Reading a minibinder interface through its mutations

The starting design is a helical minibinder of 88 residues, modelled against the reactive intermediate/imine deaminase of Cyanophyceae.

Target sequence: MARQVIRTEKAPAPVGPYNQAIVATGKMVFVAGQIAIDPVLGDVVHTTDITKQTEQVMTNLEAILTQAGATFNDVVKTSVFLSDMQDFAAMNAVYARYFSTDSAPARACVQVSRLPKDVLVEIECIAVIS

Starting design: GYEELAKRILERMEGASYEEKAQKLASKFMLYFEGHRDPALFEFAAGLSEEELEDLGEYMAEYYRRKGYPEEGEDILEAVRKYWELNR

Modelled complex:
């Protein structure tokens, strides 16, 4: 198997769209952190709307993954940066639509002091392809 | 049902609306399992019965279901139920 979801009862069980670890073999794709910039407009959109900003971020990630020959199913790790942890559930609602529970990547989420262009969310990911 | 009891419990929180309170509280429950264990969640949930937590969880989950995010709704319910099991 090229990709293996790791589960152990000796660590806290996940609640949400992530797994404790992913083992994968192949070519690594390191995707730069994406913020809610609309590539056609060239600027940040939805400046006060965490849901719509997260949708734009996921769209930007998808475009980059596709160009690399990958899909969200190839993502093994994400890092989510929020300006406010109170936005977590709203961000997670959007995020969960892009990953199946069985194959969701490992994830870290943190609140930061400030994000580029004062956006609400930034997400980076790592994928592994054959 | 669950709505009346959940709203009464939510009156204890700061916020402009029940929806804002539900969103903030859902974040606290979900983050508990991401390793961000806010002491405010424990203080808020202390003294709540299993029934009160279940109704609160259903309220928060239904908020996300109505917005078109049923997976988040199910994850929120799971988080609330597991919180009760770990802290009863």
């Amino acid at each position: 198997m090229a990709r293996q979801v790791i589960r152990t009862e000796k660590a806290p069980a996940p609640v949400g769209p992530y797994n404790q670890a992913i083992v994968a073999t192949g070519k690594m794709v390191f995707v730069a952190g994406q913020i809610a910039i609309d590539p056609v407009l060239g600027d940040v959109v939805h400046t006060t709307d965490i849901t719509k900003q997260t949708e734009q971020v996921m769209t930007n990630l998808e475009a980059i993954l596709t160009q690399a020959g990958a899909t969200f199913n190839d993502v093994v790790k994400t890092s989510v940066f929020l300006s406010d942890m109170q936005d977590f559930a709203a961000m997670n609602a959007v995020y969960a639509r892009y990953f199946s529970t069985d194959s969701a990547p490992a994830r870290a989420c943190v609140q930061v002091s400030r994000l580029p262009k004062d956006v609400l969310v930034e997400i980076e990911c790592i994928a592994v392809i054959s | 049902g669950y709505e009346e009891l959940a709203k009464r419990i939510l009156e204890r929180m700061e916020g402009a609306s029940y929806e804002e309170k539900a969103q903030k509280l859902a974040s606290k429950f979900m983050l508990y399992f991401e390793g961000h264990r806010d002491p405010a969640l424990f203080e808020f949930a202390a003294g709540l019965s299993e029934e009160e937590l279940e109704d609160l969880g259903e309220y928060m989950a239904e908020y996300y279901r109505r917005k078109g995010y049923p997976e988040e709704g199910e994850d929120i319910l799971e988080a609330v139920r597991k919180y009760w099991e770990l802290n009863r």

The binder's second helix lies against target Met85, Gln86 and Phe88, and also reaches target Val15, Tyr18 and Arg107. Its fourth and fifth helices and the loop between them meet the target helix that carries Ala89, Asn92 and Ala93. The fifth helix also extends to a target loop at Val15 and Gly16.

All structures and mutation effects described here are inferred from computer predictions, not measured. Each candidate is compared with the reference, meaning the best design so far, which at first is the starting design.

1. Binder Tyr64, in the fourth helix, rests on target Ala89 and Ala93. Which is predicted to bind more tightly, the Y64F variant or the reference? Result: The Y64F variant, which becomes the reference. Phe64 keeps those contacts and adds target Ala90. A patch of alanine methyl groups probably suits a plain ring better than one bearing a polar hydroxyl.

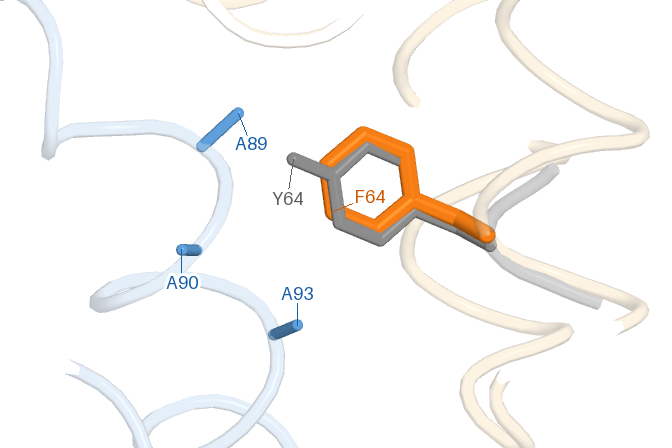
Y64F is shown beside target Ala89, Ala90 and Ala93, with the old side chain in gray, the new one in orange and the target's residues in blue. Throughout, dashed lines are the polar contacts of just the one model drawn; the discussion ignores those that don't recur across predictions.

2. Binder Phe64 now covers target Ala89, Ala90 and Ala93. What would you predict for complex formation with F64W? Result: It is predicted to be strongly disfavoured, and Phe64 stays. The variant has no reliable placement on the target, so its contacts cannot be read. The larger indole ring may not fit where the binder and target helices approach so closely.

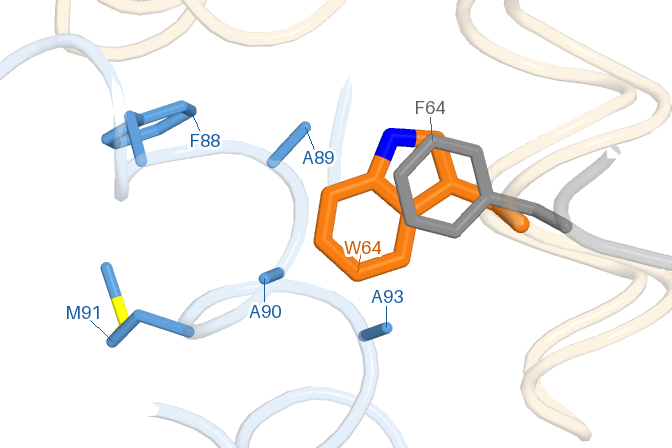
F64W is laid onto the reference pose near target Phe88, Ala89, Ala90, Met91 and Ala93.

3. Binder Glu78, in the fifth helix, leans on target Val15. Is E78G a gain, a loss or a wash? Result: A predicted loss, so Glu78 is kept. Gly78 makes no lasting contact with the target. Elsewhere, target Ala89 gains a contact with binder Met30 and loses one with binder Glu72. The likely cost is the missing packing against the valine, perhaps together with glycine's tendency to loosen a helix.

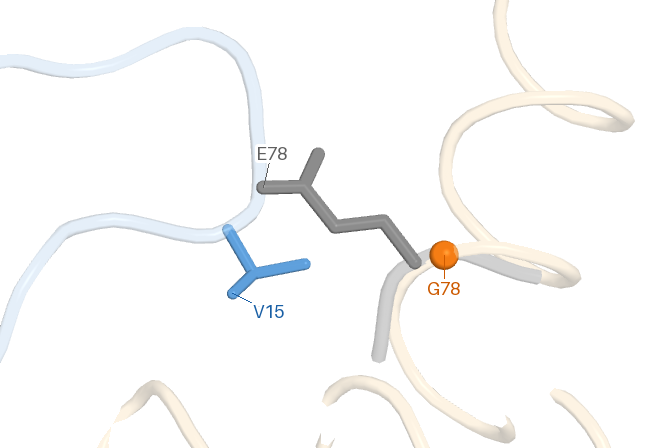
E78G is shown with target Val15.

4. Binder Asp75, also in the fifth helix, only grazes target Val15, Gly16 and Pro17 in the reference. Is D75F deleterious to binding? Result: No, it is predicted to be advantageous, and it joins Y64F in the reference. Phe75 settles against target Gly16 and Pro17. Glycine leaves its backbone exposed and proline offers a nonpolar ring, a surface that plausibly suits an aromatic face better than a short, charged side chain.

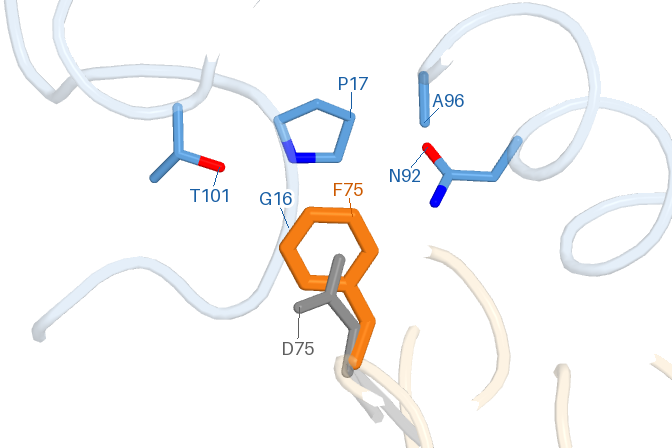
D75F is shown with target Gly16, Pro17, Asn92, Ala96 and Thr101.

5. Binder Leu31, in the second helix, sits against target Met85 and Phe88. What consequence does L31G have for binding? Result: Predicted binding becomes much weaker, and Leu31 stays. No dependable bound arrangement emerges. Glycine removes the side chain that covers these hydrophobic target residues, and it may also destabilise a helix that supplies much of the interface.

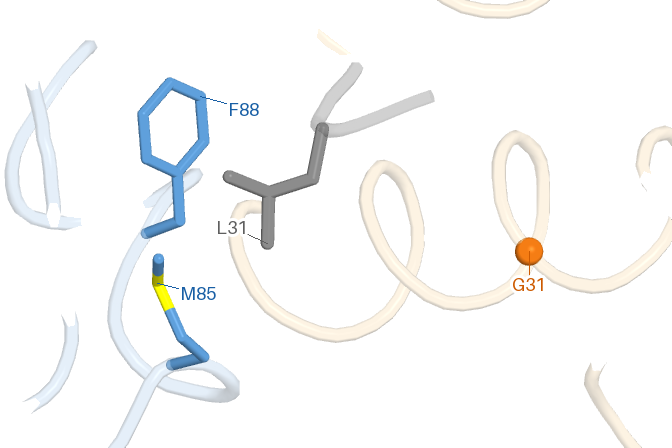
L31G is laid onto the reference pose beside target Met85 and Phe88.

6. Binder Glu34, in the second helix, lies against target Tyr18 and Phe88 and forms a salt bridge with target Arg107. Which should bind more tightly, the E34N variant or the reference? Result: The reference, by a wide predicted margin, so Glu34 is retained. How the variant would sit on the target is uncertain. Asparagine is neutral and shorter, so it gives up the charge pairing and probably some of the reach needed to meet the aromatic rings.

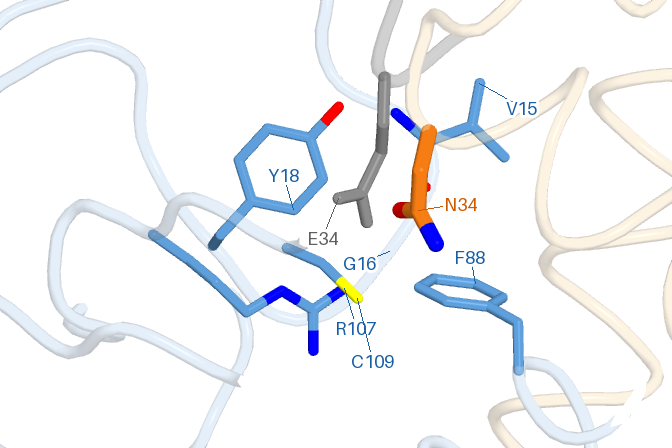
E34N is laid onto the reference pose among target residues including Tyr18, Phe88 and Arg107.

7. Binder Phe64 presents a flat ring to target Ala89, Ala90 and Ala93. What outcome would you predict for complex formation with F64L? Result: It is predicted to be heavily disfavoured, and the reference stands. The modelled complex is too uncertain to interpret. Leucine is also nonpolar, so hydrophobicity alone seems insufficient here. Its shorter, branched shape may fail to span the alanines as a ring does.

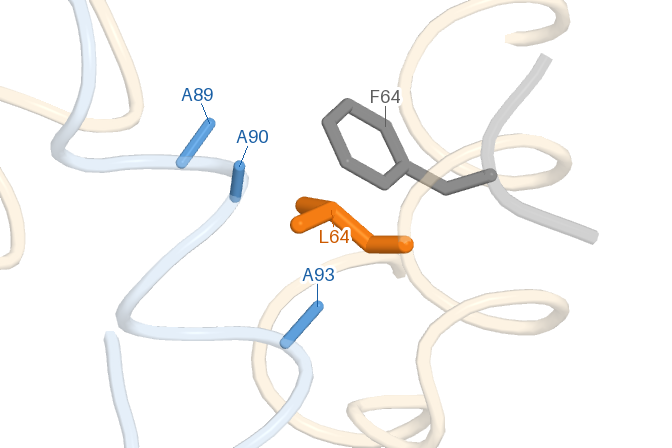
F64L is laid onto the reference pose beside target Ala89, Ala90 and Ala93.

8. Binder Met30, in the second helix, touches target Phe88. A quick check on M30L: gain, loss or wash? Result: A predicted gain, and the reference now carries M30L, Y64F and D75F. Leu30 holds on to target Phe88 and also reaches target Ala89. Its branched end may fill this hydrophobic space more snugly, and leucine has less flexibility to lose on binding than methionine.

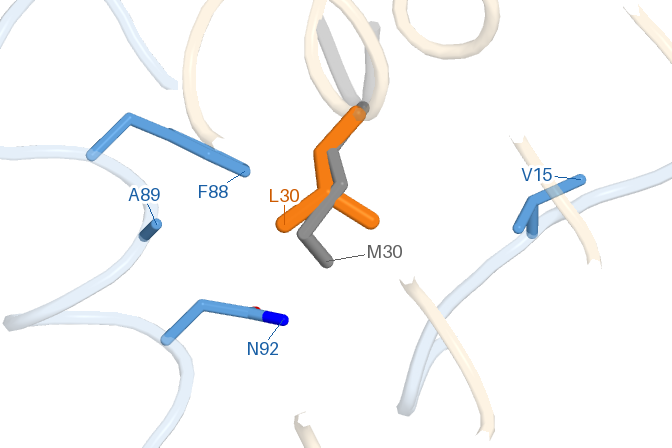
M30L is shown with target Val15, Phe88, Ala89 and Asn92.

9. Binder Ala79, in the fifth helix, makes only glancing contact with target Val15. Is A79F deleterious to binding? Result: Yes, it is predicted to be severely deleterious, and Ala79 stays. The variant cannot be placed with any certainty. There may be too little room for a ring, which could crowd either the target loop or the binder's own helices. A light contact does not necessarily mean there is space to fill.

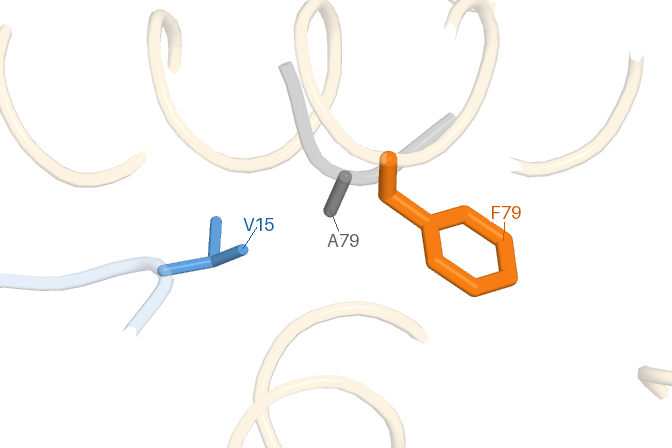
A79F is laid onto the reference pose next to target Val15.

10. Binder Ser27, in the second helix, hydrogen-bonds to the backbone of target Gln86, Phe88 and Ala89, and nestles against that same glutamine and phenylalanine. What does S27N do to binding? Result: Predicted binding becomes weaker, so Ser27 is kept. Asn27 bonds to the backbone of target Met85, Phe88 and Ala89 and touches target Gln86 and Ala89. However, binder Gln23 and Phe64 lose contact with target Ala90, and binder Lys24 with target Gln86. The longer side chain appears to make its hydrogen bonds at the expense of the surrounding fit.

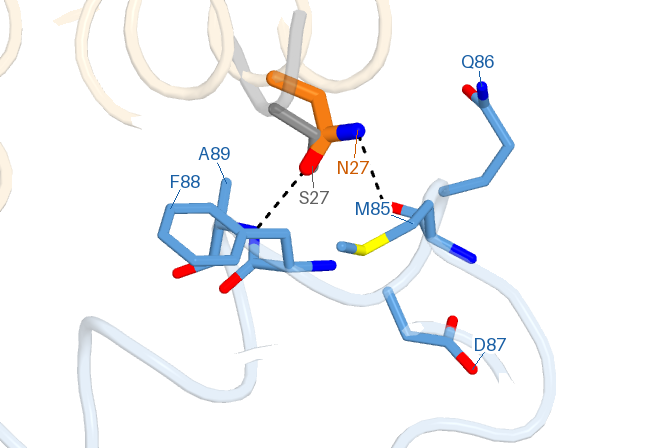
S27N is shown with target Met85, Gln86, Asp87, Phe88 and Ala89.

11. Binder Glu71, in the fifth helix, just brushes target Ala96. Which is expected to bind more tightly, the E71F variant or the reference? Result: The reference is predicted to bind far more tightly, and it stands. Phe71 finds no consistent partner on the target. Binder Gln23, Tyr69 and Glu72 also lose their packing against target Ala90, Thr51 and Ala89, respectively. These scattered losses suggest a shift in how the binder sits, though the contacts do not reveal its cause.

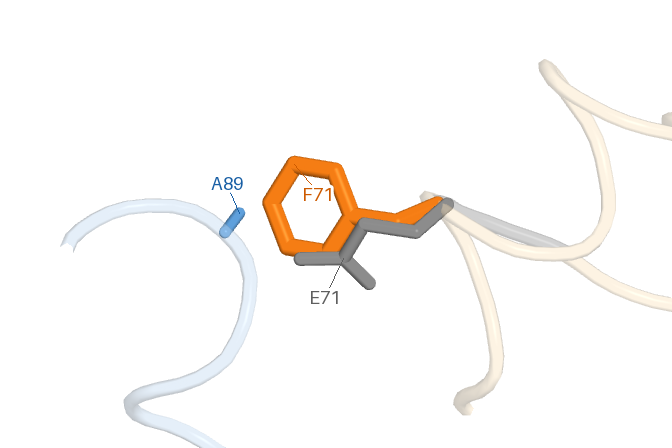
E71F is shown with target Ala89, with the reference binder laid onto the variant's pose.

12. Binder Lys67, in the fourth helix, has no persistent contact with the target. What would you predict for complex formation with K67Y? Result: It is predicted to be strongly disfavoured, and Lys67 stays. No trustworthy complex emerges, and the contacts do not explain the result. An effect on the binder's own fold or surface charge is possible.

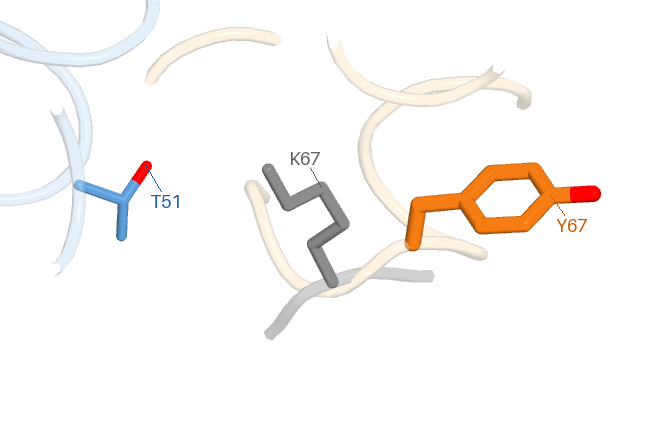
K67Y is laid onto the reference pose, with target Thr51 drawn.

13. Binder Phe64 lies across target Ala89, Ala90 and Ala93. Is F64R a gain, a loss or a wash? Result: A large predicted loss, so Phe64 remains. The variant's position on the target is unresolved. Alanine side chains offer nothing to pair with a positive charge, so burying arginine there is probably costly. Taken together, the residues tried at this position point to a nonpolar ring of phenylalanine's size.

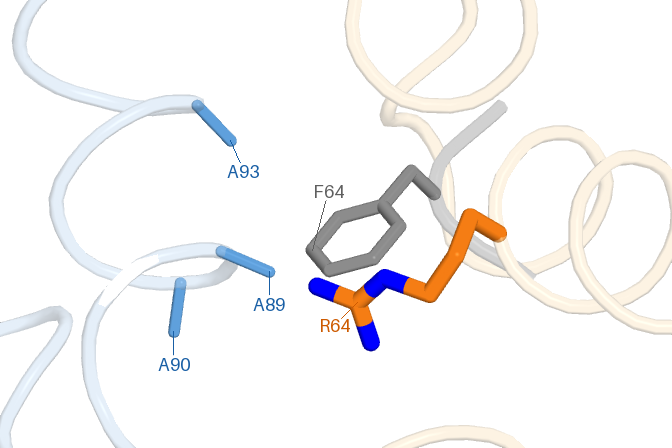
F64R is shown with target Ala89, Ala90 and Ala93.

14. Binder Glu72, in the fifth helix, lies along target Ala89, Asn92 and Ala93 and hydrogen-bonds to that asparagine. Is E72K deleterious to binding? Result: Yes, the predicted harm is large, and Glu72 is retained. There is no reliable complex to inspect. Glutamate can accept a hydrogen bond from an asparagine amide, whereas lysine's side chain can only donate. Losing that pairing is a plausible cause, and the reversed charge may add to it.

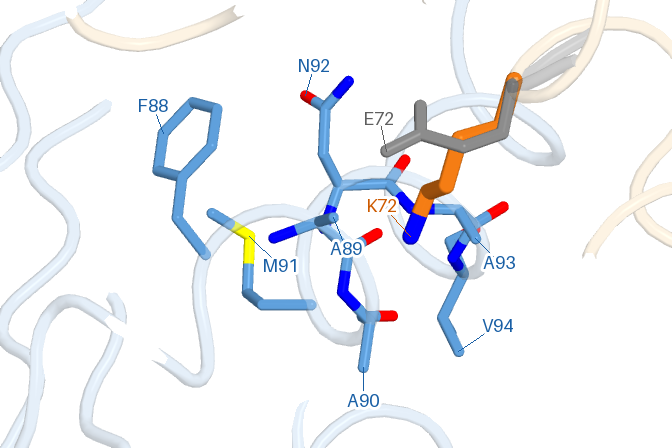
E72K is laid onto the reference pose along the target helix from Phe88 to Val94.

15. Binder Phe33, in the second helix, touches target Val15, while its backbone hydrogen-bonds to target Tyr18. What consequence does F33H have for binding? Result: Essentially none. Predicted binding is about the same, and the reference keeps Phe33. His33 still meets target Val15, although the backbone hydrogen bond is no longer seen. Either ring seems able to supply this modest contact.

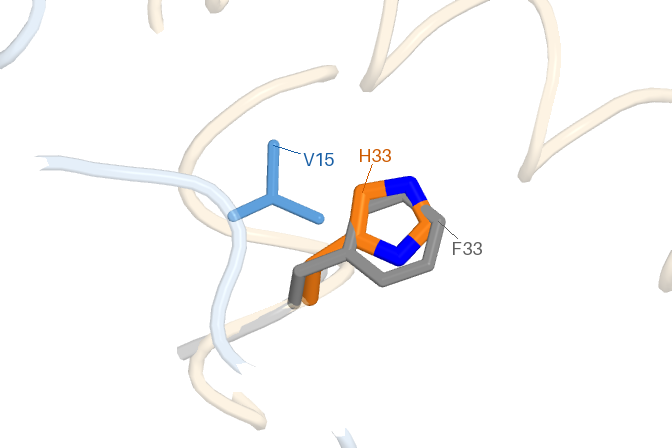
F33H is shown with target Val15.

16. Binder Glu72 combines packing along target Ala89, Asn92 and Ala93 with its hydrogen bond to the asparagine. Which should bind more tightly, the E72I variant or the reference? Result: The reference, by a large predicted margin, so Glu72 stays. The variant settles into no convincing position. Isoleucine's side chain, like lysine's, cannot accept a hydrogen bond, and its branching near the backbone may fit poorly. Since a neutral replacement also fares badly, the position seems to need more than the absence of positive charge.

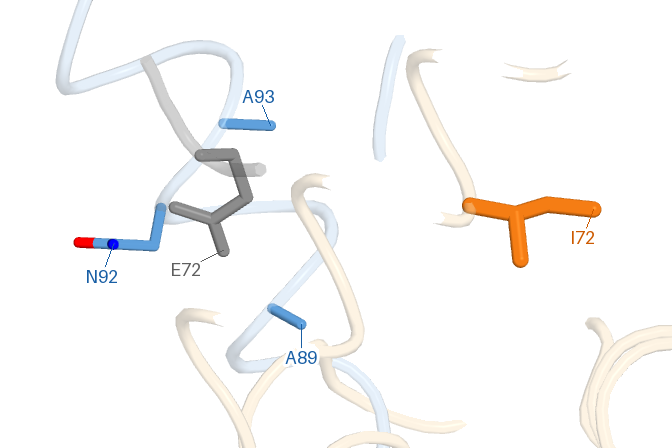
E72I is laid onto the reference pose beside target Ala89, Asn92 and Ala93.

17. Binder Tyr69, in the loop between the fourth and fifth helices, contacts target Thr51, Ala93, Val94 and Arg97 and hydrogen-bonds to target Glu55. What would you predict for complex formation with Y69F? Result: It is predicted to be largely unaffected, and Tyr69 is kept. Phe69 preserves the packing but lacks the hydrogen bond. The ring probably does most of the work, while the hydroxyl may gain little by exchanging water for the glutamate.

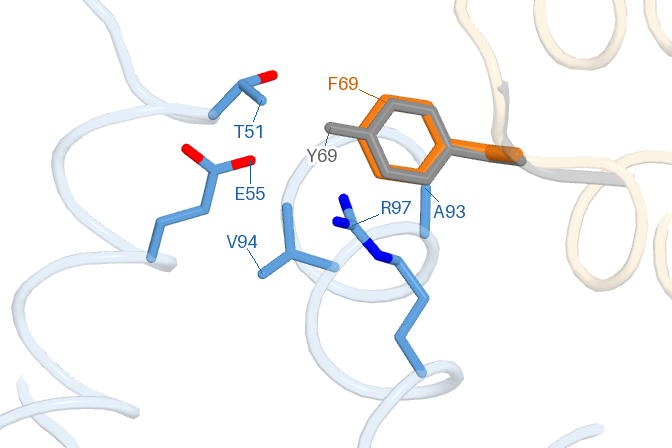
Y69F is shown with target Thr51, Glu55, Ala93, Val94 and Arg97.

The best design of the series is candidate 8, which carries M30L, Y64F and D75F and ranks far above the starting design in predicted binding. Its interface is modelled with confidence, although whether it really binds is unknown.

Final design: GYEELAKRILERMEGASYEEKAQKLASKFLLYFEGHRDPALFEFAAGLSEEELEDLGEYMAEYFRRKGYPEEGEFILEAVRKYWELNR

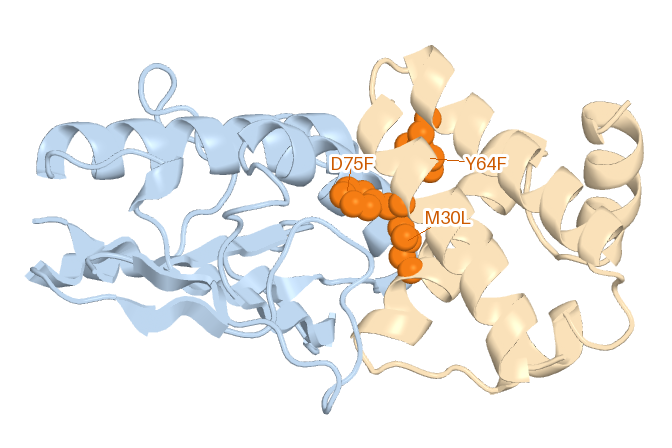
The whole final complex is shown with the target in pale blue, the binder in pale orange and the side chains that differ from the start as orange spheres.

Against this target, the predictions favour closely fitted nonpolar side chains on three surfaces. Target Ala89, Ala90 and Ala93 are best matched by phenylalanine at binder position 64, where tyrosine does less well and tryptophan, leucine and arginine do far worse. The patch formed by target Met85, Phe88 and Ala89 suits leucines at binder positions 30 and 31. The target loop at Gly16 and Pro17 prefers phenylalanine to aspartate at binder position 75.

Around that packing, the predictions favour polar residues with suitable reach: binder Glu34 for target Arg107, binder Glu72 for target Asn92, and the small binder Ser27 against the target backbone. There is more freedom at binder position 33, which accepts phenylalanine or histidine, and at position 69, which accepts tyrosine or phenylalanine.

The predictions argue against stripping binder Leu31 or Glu78 down to glycine, and against the bulky aromatics tried at binder positions 67, 71 and 79. An added ring is favoured where, as at binder position 75, it finds a target surface to lie against.